Biochemist: The binder covers a helical surface of a TPR repeat protein from Sphingomonadaceae, where hydrophobic side chains lie among polar and charged ones.

The target is: MAFRAWRRRCLAVGLLAWMTPPLWGQAPYVAGVTEAREKEWRGLVALAQSAYAQGYGADAVEHARKALTIADELFGPDDPRALISANDLALIVERGGQYREAEQLLRRVFDSYRQTRGEDDPACQMALENLVDFYLARKRPDAARPLAKYALETFRRTTGSASERSRRMAGILAQIPDVSADMAAD

The starting 69-residue minibinder is: MPLFFFLFNFIKQFGRTGSDDIKELLKFFPDYTEEELEFLKEQFKILKEIKKKKGLSNYEVAKEILKKI

Computed backbone of the complex, before any changes:
């Protein structure tokens, strides 16, 4: 039911929404207790996404927190599935105005990808961009500026200065004056 | 299985990278299943069709779509 509303919105903009992934593709061969816990995790992820898409913020938060707890226990806090759950929870709680928790989750995701995959890894770079976007949306340019500078350096190294990604980040950074740094030199 | 956040993040990267090569976007999603890959291939084709039809950049396409979904 909830998936239908989201699917309809996707179709309205011309996107083809996959109605359901085959359930046969989910961890059907995982042993006993682990299989049950992984199935619970997948169910909570789906419920959180459905609640979020429908604007049921409190339900989305509850489901996403439980999903993250299970993912941390089952897969470990640095496993991509746990990091995806943490990123999803961050989006959900940000929409609900819980900005401190969203910040902590987004920083956790970035720190974990940087530690496990390195600063030049695309997943780490995506987490960094999400964090920059978060601070800009929260009107915290002082927090955004050092991360945007870091991101630009990384993008130039990995994709070249002429890439659209590098030019876009440079444009973002140009809109964030470095007044605090200039005054600190005094 | 709902793919809302997966699609949402994929569209974000479509806009951020400006890439016409799906392989560049797939680098941001290191643990996708074969079913998820096929889904993203379909979405990528549609995004490029929208880009061409409207004469927009990847960023403008992503911005419009993310606002509506």
């Amino acid at each position: 039911m909830a998936f239908r509303a989201w699917r309809r919105r996707c179709l309205a903009v011309g996107l083809l929404a996959w109605m359901t992934p085959p359930l046969w593709g989910q961890a059907p061969y995982v042993a006993g207790v682990t299989e049950a816990r992984e199935k619970e995790w997948r169910g909570l992820v789906a419920l959180a996404q459905s609640a979020y898409a429908q604007g049921y913020g409190a339900d989305a938060v509850e489901h996403a927190r439980k999903a993250l707890t299970i993912a941390d226990e089952l897969f470990g806090p640095d496993d991509p599935r746990a990091l995806i759950s943490a990123n999803d929870l961050a989006l959900i709680v940000e929409r609900g105005g819980q900005y401190r928790e969203a910040e902590q989750l987004l920083r956790r995701v970035f720190d974990s990808y940087r530690q496990t995959r390195g600063e030049d890894d695309p997943a780490c770079q995506m987490a960094l961009e999400n964090l920059v976007d978060f601070y800009l949306a929260r009107k915290r340019p002082d927090a955004a500026r050092p991360l945007a500078k870091y991101a630009l350096e990384t993008f130039r190294r990995t994709t070249g200065s002429a890439s659209e990604r590098s030019r876009r980040m440079a444009g973002i950074l140009a809109q964030i004056p470095d007044v605090s740094a200039d005054m600190a030199a005094d | 299985m709902p793919l809302f956040f997966f699609l949402f993040n994929f569209i974000k990267q479509f806009g951020r990278t400006g890439s016409d090569d799906i392989k560049e976007l797939l680098k941001f999603f290191p643990d996708y299943t074969e079913e998820e890959l096929e889904f993203l291939k379909e979405q990528f084709k549609i995004l490029k069709e929208i880009k061409k039809k409207k004469g927009l950049s990847n960023y403008e396409v992503a911005k419009e779509i993310l606002k509506k979904i």

Structural biologist: Each candidate is compared with the baseline, the best design so far. All structures and binding effects we discuss are computed, not measured.

Biochemist: What does Phe5Ile do in the binder's first helix?

Structural biologist: Phe5 rests against target Gln49, Tyr52, Asp88, Leu91 and Ile92. Predicted binding is weaker with isoleucine. No reliable bound arrangement emerges, so I can only suggest that this particular sequence depends on the ring's broad surface.

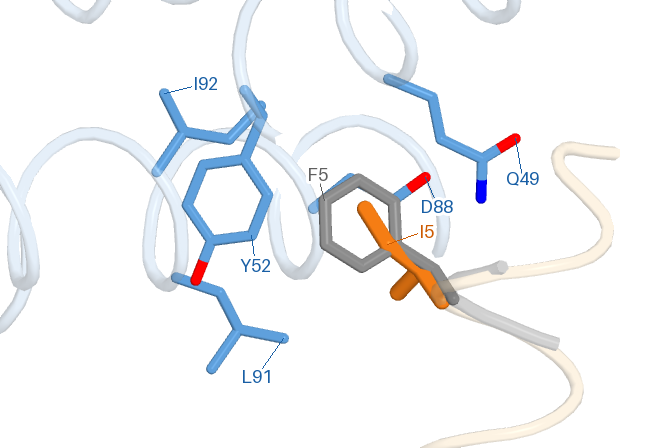
Phe5Ile near target Gln49, Tyr52 and Leu91, with the old side chain gray, the new one orange and target residues blue. These views use one predicted model apiece and draw its polar contacts as dashes; some don't hold up in repeat predictions, and the text doesn't count them.

Biochemist: And Arg16Lys/Phe28Ile?

Structural biologist: Arg16, in helix 1, contacts target Glu129, hydrogen-bonds to Asn130 and forms a salt bridge with Asp133. Phe28, in helix 2, meets target Pro122, Met126 and Arg165. The pair scores below the baseline and cannot be placed confidently. Losing either the guanidinium group or the ring could be responsible.

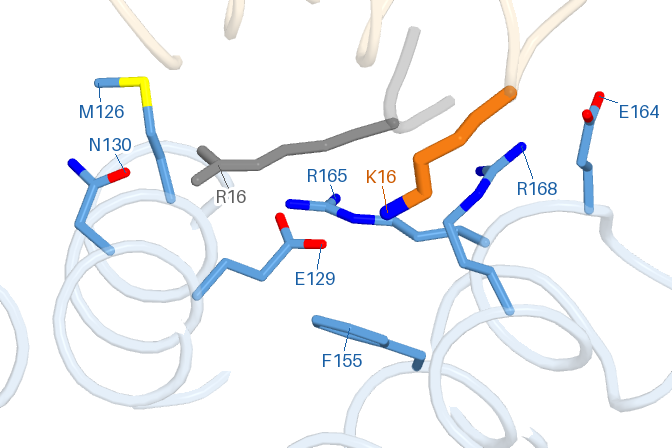
Arg16Lys overlaid on the baseline complex, near target Glu129 and Asn130.

Biochemist: What about Phe5Ile/Phe28Tyr?

Structural biologist: These rings cover separate patches, around target Tyr52 and Met126. The combination is computed to be unfavorable. Its placement is uncertain, and since Phe5Ile alone also scores lower, it says little about tyrosine.

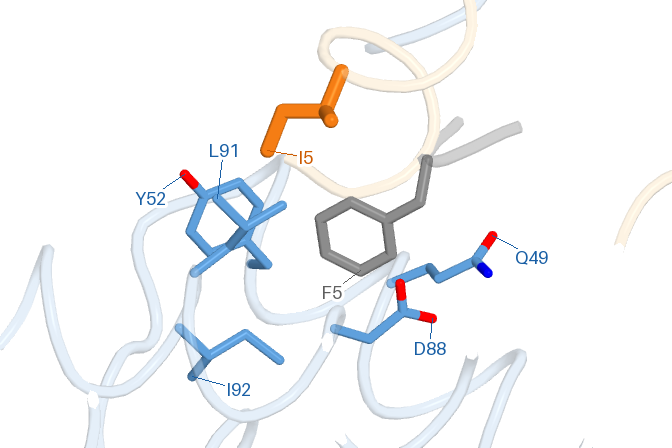
Phe5Ile from the paired candidate, overlaid on the baseline complex near target Tyr52 and Ile92.

Biochemist: And Phe28Tyr/Pro30Gln?

Structural biologist: Phe28 lies against target Pro122, Met126 and Arg165, while the binder's loop residue Pro30 grazes target Arg117. Predicted binding is much stronger, and this becomes the baseline. Tyr28 keeps the ring's contacts and adds a hydrogen bond to Arg165. Gln30 brushes target Arg117, Asp121 and Pro122, and the binder shifts, bringing its Tyr32 against target Ile84. The hydroxyl, a freer loop or both may contribute.

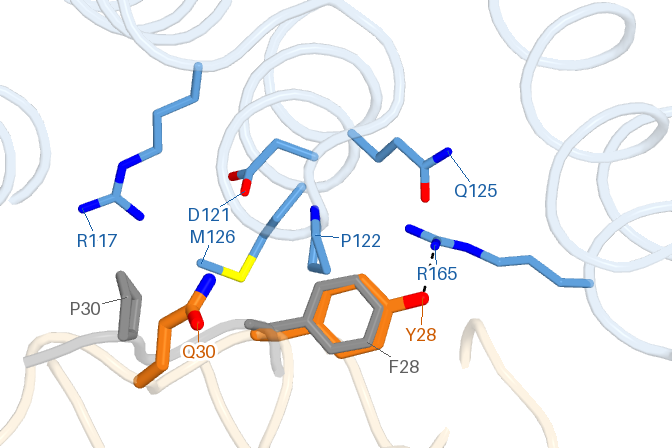
Phe28Tyr/Pro30Gln with target Arg117, Pro122, Met126 and Arg165.

Biochemist: What does Gln30Lys do from there?

Structural biologist: Gln30 has only those light contacts, yet replacing it is expected to hurt. Lysine finds no lasting partner, and the binder moves. Its positive charge may be unwelcome near target Arg117.

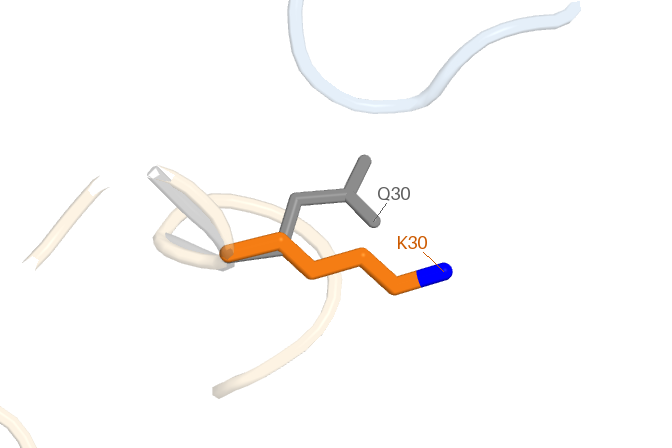
Gln30Lys, with the baseline binder overlaid on the new placement.

Biochemist: How does Arg16Ala fare?

Structural biologist: Arg16 engages target Glu129, Asn130 and Asp133. Without it, predicted binding is greatly reduced, and no dependable complex emerges. Alanine lacks the reach, charge and side-chain hydrogen-bond donors that this acidic patch probably requires.

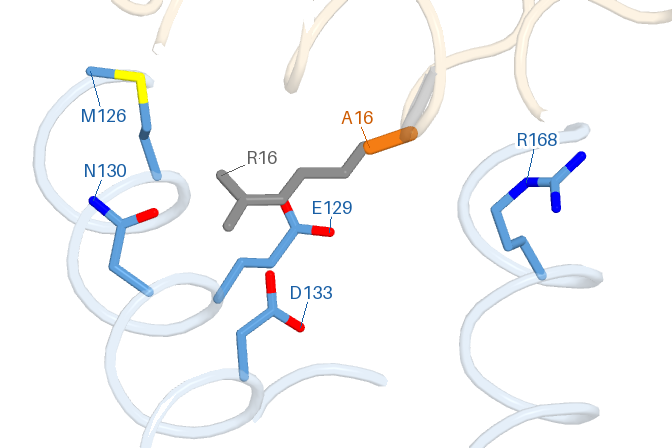
Arg16Ala overlaid on the baseline complex, beside target Glu129, Asn130 and Asp133.

Biochemist: What about Lys63Asn, in helix 4?

Structural biologist: Lys63 has no persistent contact with the target. The candidate scores below the baseline. Asparagine has none either, so the contacts leave this unexplained.

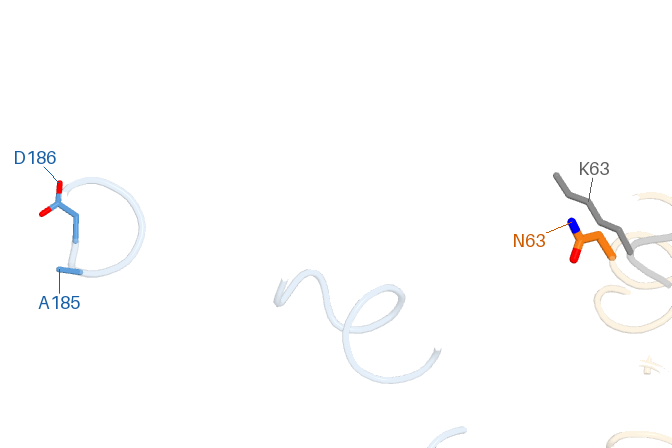
Lys63Asn with target Ala185 and Asp186.

Biochemist: And Lys63Ala?

Structural biologist: Replacing the same unengaged lysine is computed to be strongly unfavorable. Alanine stays clear of the target, while the binder shifts and its Gln13 gains a hydrogen bond to target Arg165. Both replacements remove a positive charge, so longer-range electrostatics might matter.

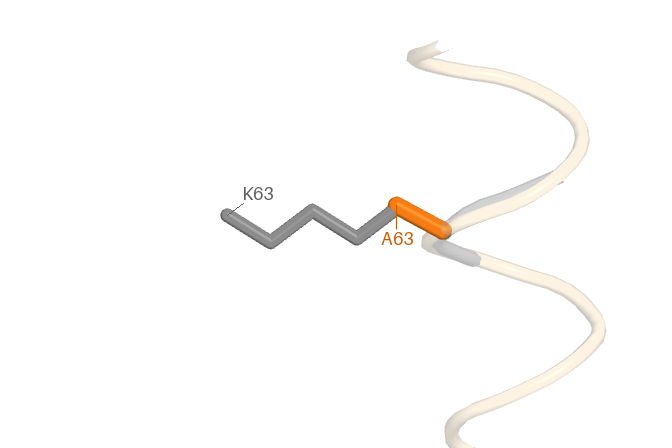
Lys63Ala, with the baseline binder superimposed on the new placement.

Biochemist: What happens with Gly15Glu/Gly18Arg?

Structural biologist: Gly15, in helix 1, now only skims target Arg168, and Gly18, in a loop, skims target Glu164. Predicted binding is much weaker. Each new side chain forms a salt bridge with that neighbor, but the binder moves and its Tyr59 loses Arg168. Perhaps the glycines permit a backbone shape or close approach worth more than those charge pairs.

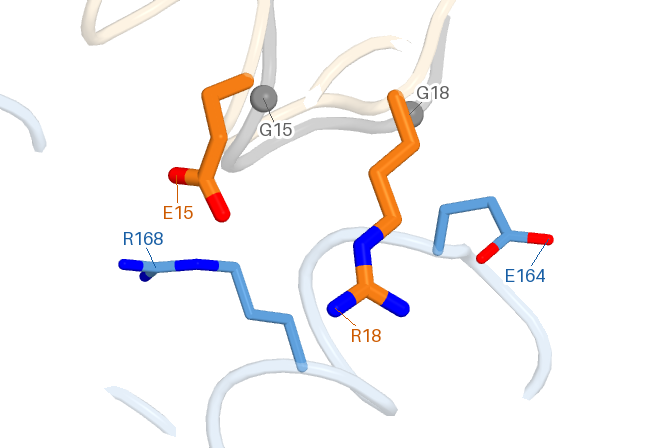
Gly15Glu/Gly18Arg with target Glu164 and Arg168.

Biochemist: And Asn9Leu, in helix 1?

Structural biologist: Asn9 lightly touches target Asn87. Leucine is expected to hurt considerably, and the binder has no convincing placement. A hydrophobic side chain may fit poorly in these polar surroundings.

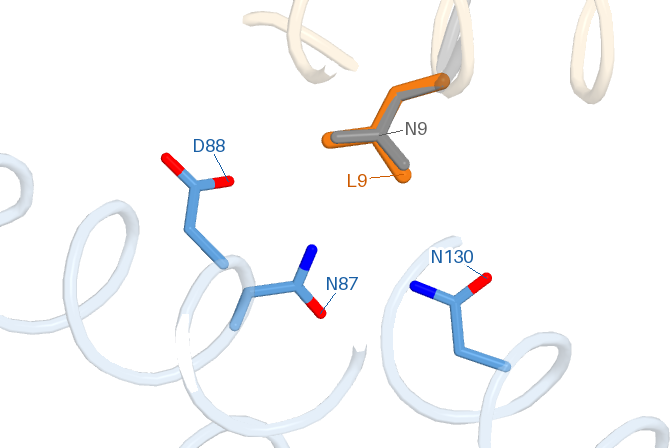
Asn9Leu overlaid on the baseline complex, near target Asn87, Asp88 and Asn130.

Biochemist: What does Tyr59Lys do?

Structural biologist: Tyr59, in helix 4, leans on target Arg168. Predicted binding is reduced. Lysine loses that contact, and as the binder shifts, its Pro2 meets target Val45 while its Phe8 leaves target Leu91. An aromatic ring plausibly suits arginine better than another positive charge does.

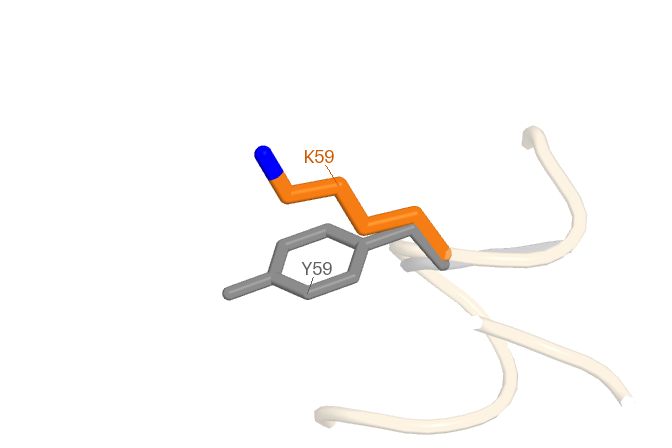
Tyr59Lys, with the baseline binder overlaid on the new placement.

Biochemist: And Tyr59Ser?

Structural biologist: This also removes the ring beside target Arg168, and it scores below the baseline. Serine makes no stable contact. In the shifted complex, binder Leu3's backbone hydrogen-bonds to target Gln49 and binder Gln13 to target Arg165, but binder Arg16 approaches that same positive arginine. Since serine is neutral, the missing ring is the likelier shared cause.

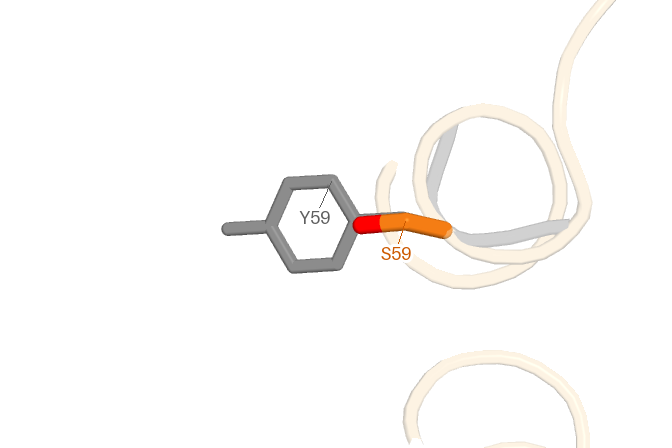
Tyr59Ser, with the baseline binder superimposed on the new placement.

Biochemist: What about Leu3Asn?

Structural biologist: Leu3, in the loop before helix 1, just grazes target Gln49. Predicted binding is improved, and Asn3 joins the baseline. It nestles against Gln49 and hydrogen-bonds to it, while a shift lets binder Lys12 hydrogen-bond to target Asn130. A polar residue seems a better neighbor for glutamine's amide.

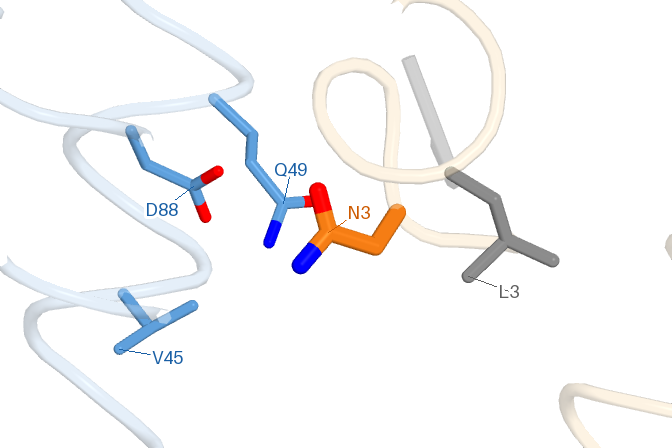
Leu3Asn with target Val45, Gln49 and Asp88.

Biochemist: And Val61Ala, in helix 4?

Structural biologist: Val61 has no regular target partner. Predicted binding is essentially unchanged, so valine stays. Alanine has no partner either. The binder shifts and its Lys12 loses the bond to target Asn130, suggesting that bond adds little.

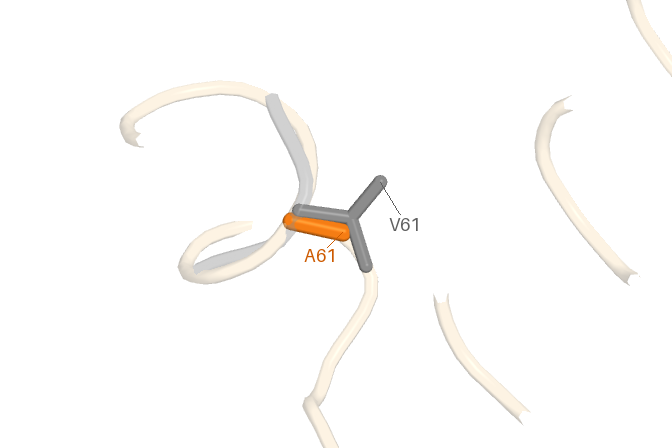
Val61Ala, with the baseline binder overlaid on the new placement.

Biochemist: How does Phe6Leu fare?

Structural biologist: Phe6 sits in helix 1 without consistently touching the target. Leucine is computed to be favorable and is carried forward. It gains no contact, while binder Asn3 loses its packing against target Gln49 and binder Lys12 its bond to target Asn130. The contacts do not explain the gain; leucine might fit better within the binder.

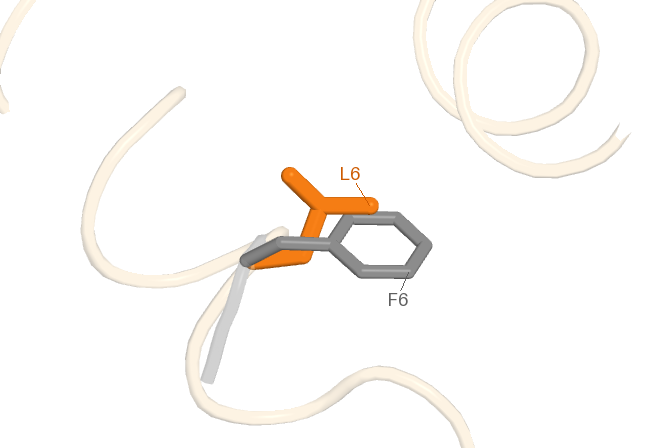
Phe6Leu, with no target residue close enough to show.

Biochemist: What about Lys12Tyr/Gly15Thr?

Structural biologist: In helix 1, Lys12 brushes target Asn130 and Asp133, and Gly15 brushes target Arg168. This candidate scores far below the baseline, with no trustworthy placement. Lost charge or added bulk could be responsible. Both candidates replacing Gly15 fare poorly, but neither isolates it.

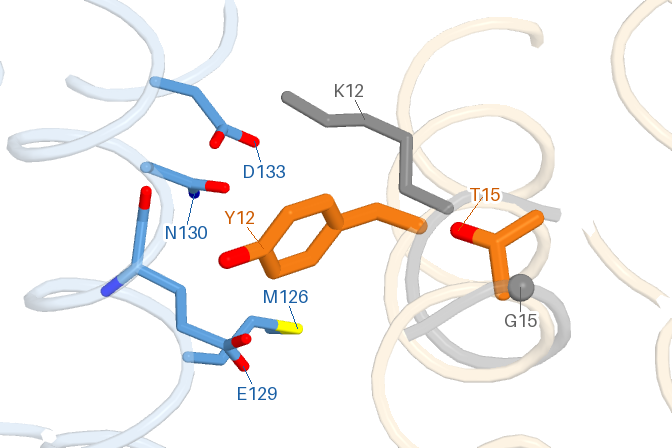
Lys12Tyr/Gly15Thr overlaid on the baseline complex, near target Glu129, Asn130 and Asp133.

Biochemist: What does Phe5Ile do on the present baseline?

Structural biologist: Here Phe5 contacts target Gln49, Tyr52, Asp88 and Ile92. Predicted binding is about the same, and phenylalanine stays. Isoleucine keeps those neighbors and also reaches target Leu91. The substitutions adopted since the start may support the interface enough to make the ring dispensable.

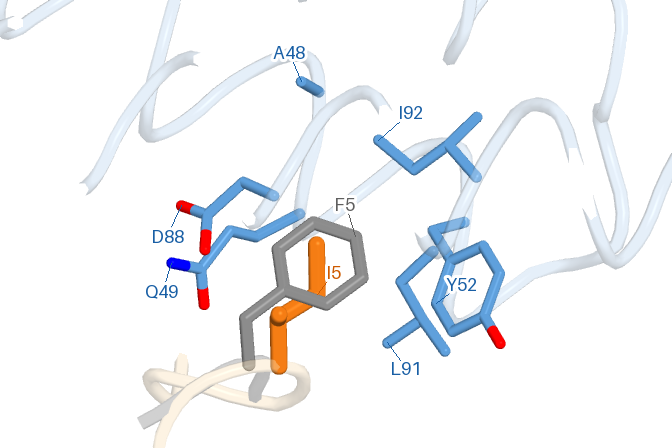
Phe5Ile among target Gln49, Tyr52, Asp88, Leu91 and Ile92.

Biochemist: And Leu6Tyr?

Structural biologist: Leu6 makes no sustained target contact. Predicted binding is weaker with tyrosine, which grazes target Ile84 while binder Phe4 loses its backbone hydrogen bond to target Gln49. Both aromatic residues score below leucine here, perhaps because their bulk disturbs the seating of helix 1.

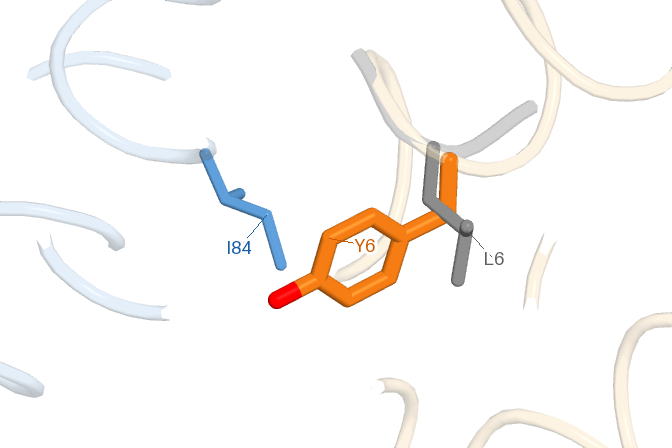
Leu6Tyr beside target Ile84.

Biochemist: Which design is best overall?

Structural biologist: The one carrying Leu3Asn/Phe6Leu/Phe28Tyr/Pro30Gln. It scores far above the start and has a confidently predicted interface.

Its sequence is: MPNFFLLFNFIKQFGRTGSDDIKELLKYFQDYTEEELEFLKEQFKILKEIKKKKGLSNYEVAKEILKKI

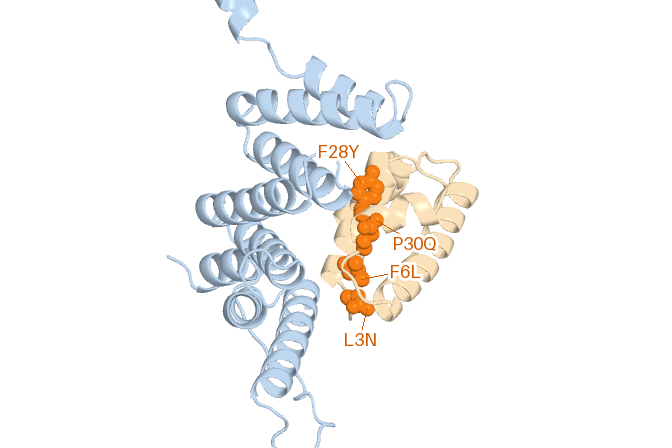
The final complex, with the target pale blue, the binder pale orange and the Leu3Asn/Phe6Leu/Phe28Tyr/Pro30Gln side chains as orange spheres.

Biochemist: So what does this target want from a binder?

Structural biologist: The predictions favor hydrophobic coverage edged with well-placed polar groups. Binder Phe4, Phe5 and Phe8 cover the patch around target Tyr52, Leu91 and Ile92, with isoleucine tolerated at position 5 only in the later background. Beside them, polar Asn3 suits target Gln49.

Binder Gln13, Lys27, Tyr28 and Phe29 cover the region of target Pro122 and Met126. Tyr28, which hydrogen-bonds to target Arg165, is favored together with binder Gln30. In the adjoining loop, Asp31 pairs with target Arg117 and Tyr32 rests on target Ile84, though neither is varied. The predictions also favor arginine at binder position 16, facing target Asp133, and tyrosine at 59, against target Arg168. Away from direct contact, they prefer leucine at 6 and lysine at 63.

On the binder, they argue against removing Arg16 or Tyr59, or placing leucine at 9, lysine at 30 or an aromatic ring at 6. They also counsel caution about enlarging Gly15 and its neighbors, since even new salt bridges can accompany weaker predicted binding when the rest of the interface shifts.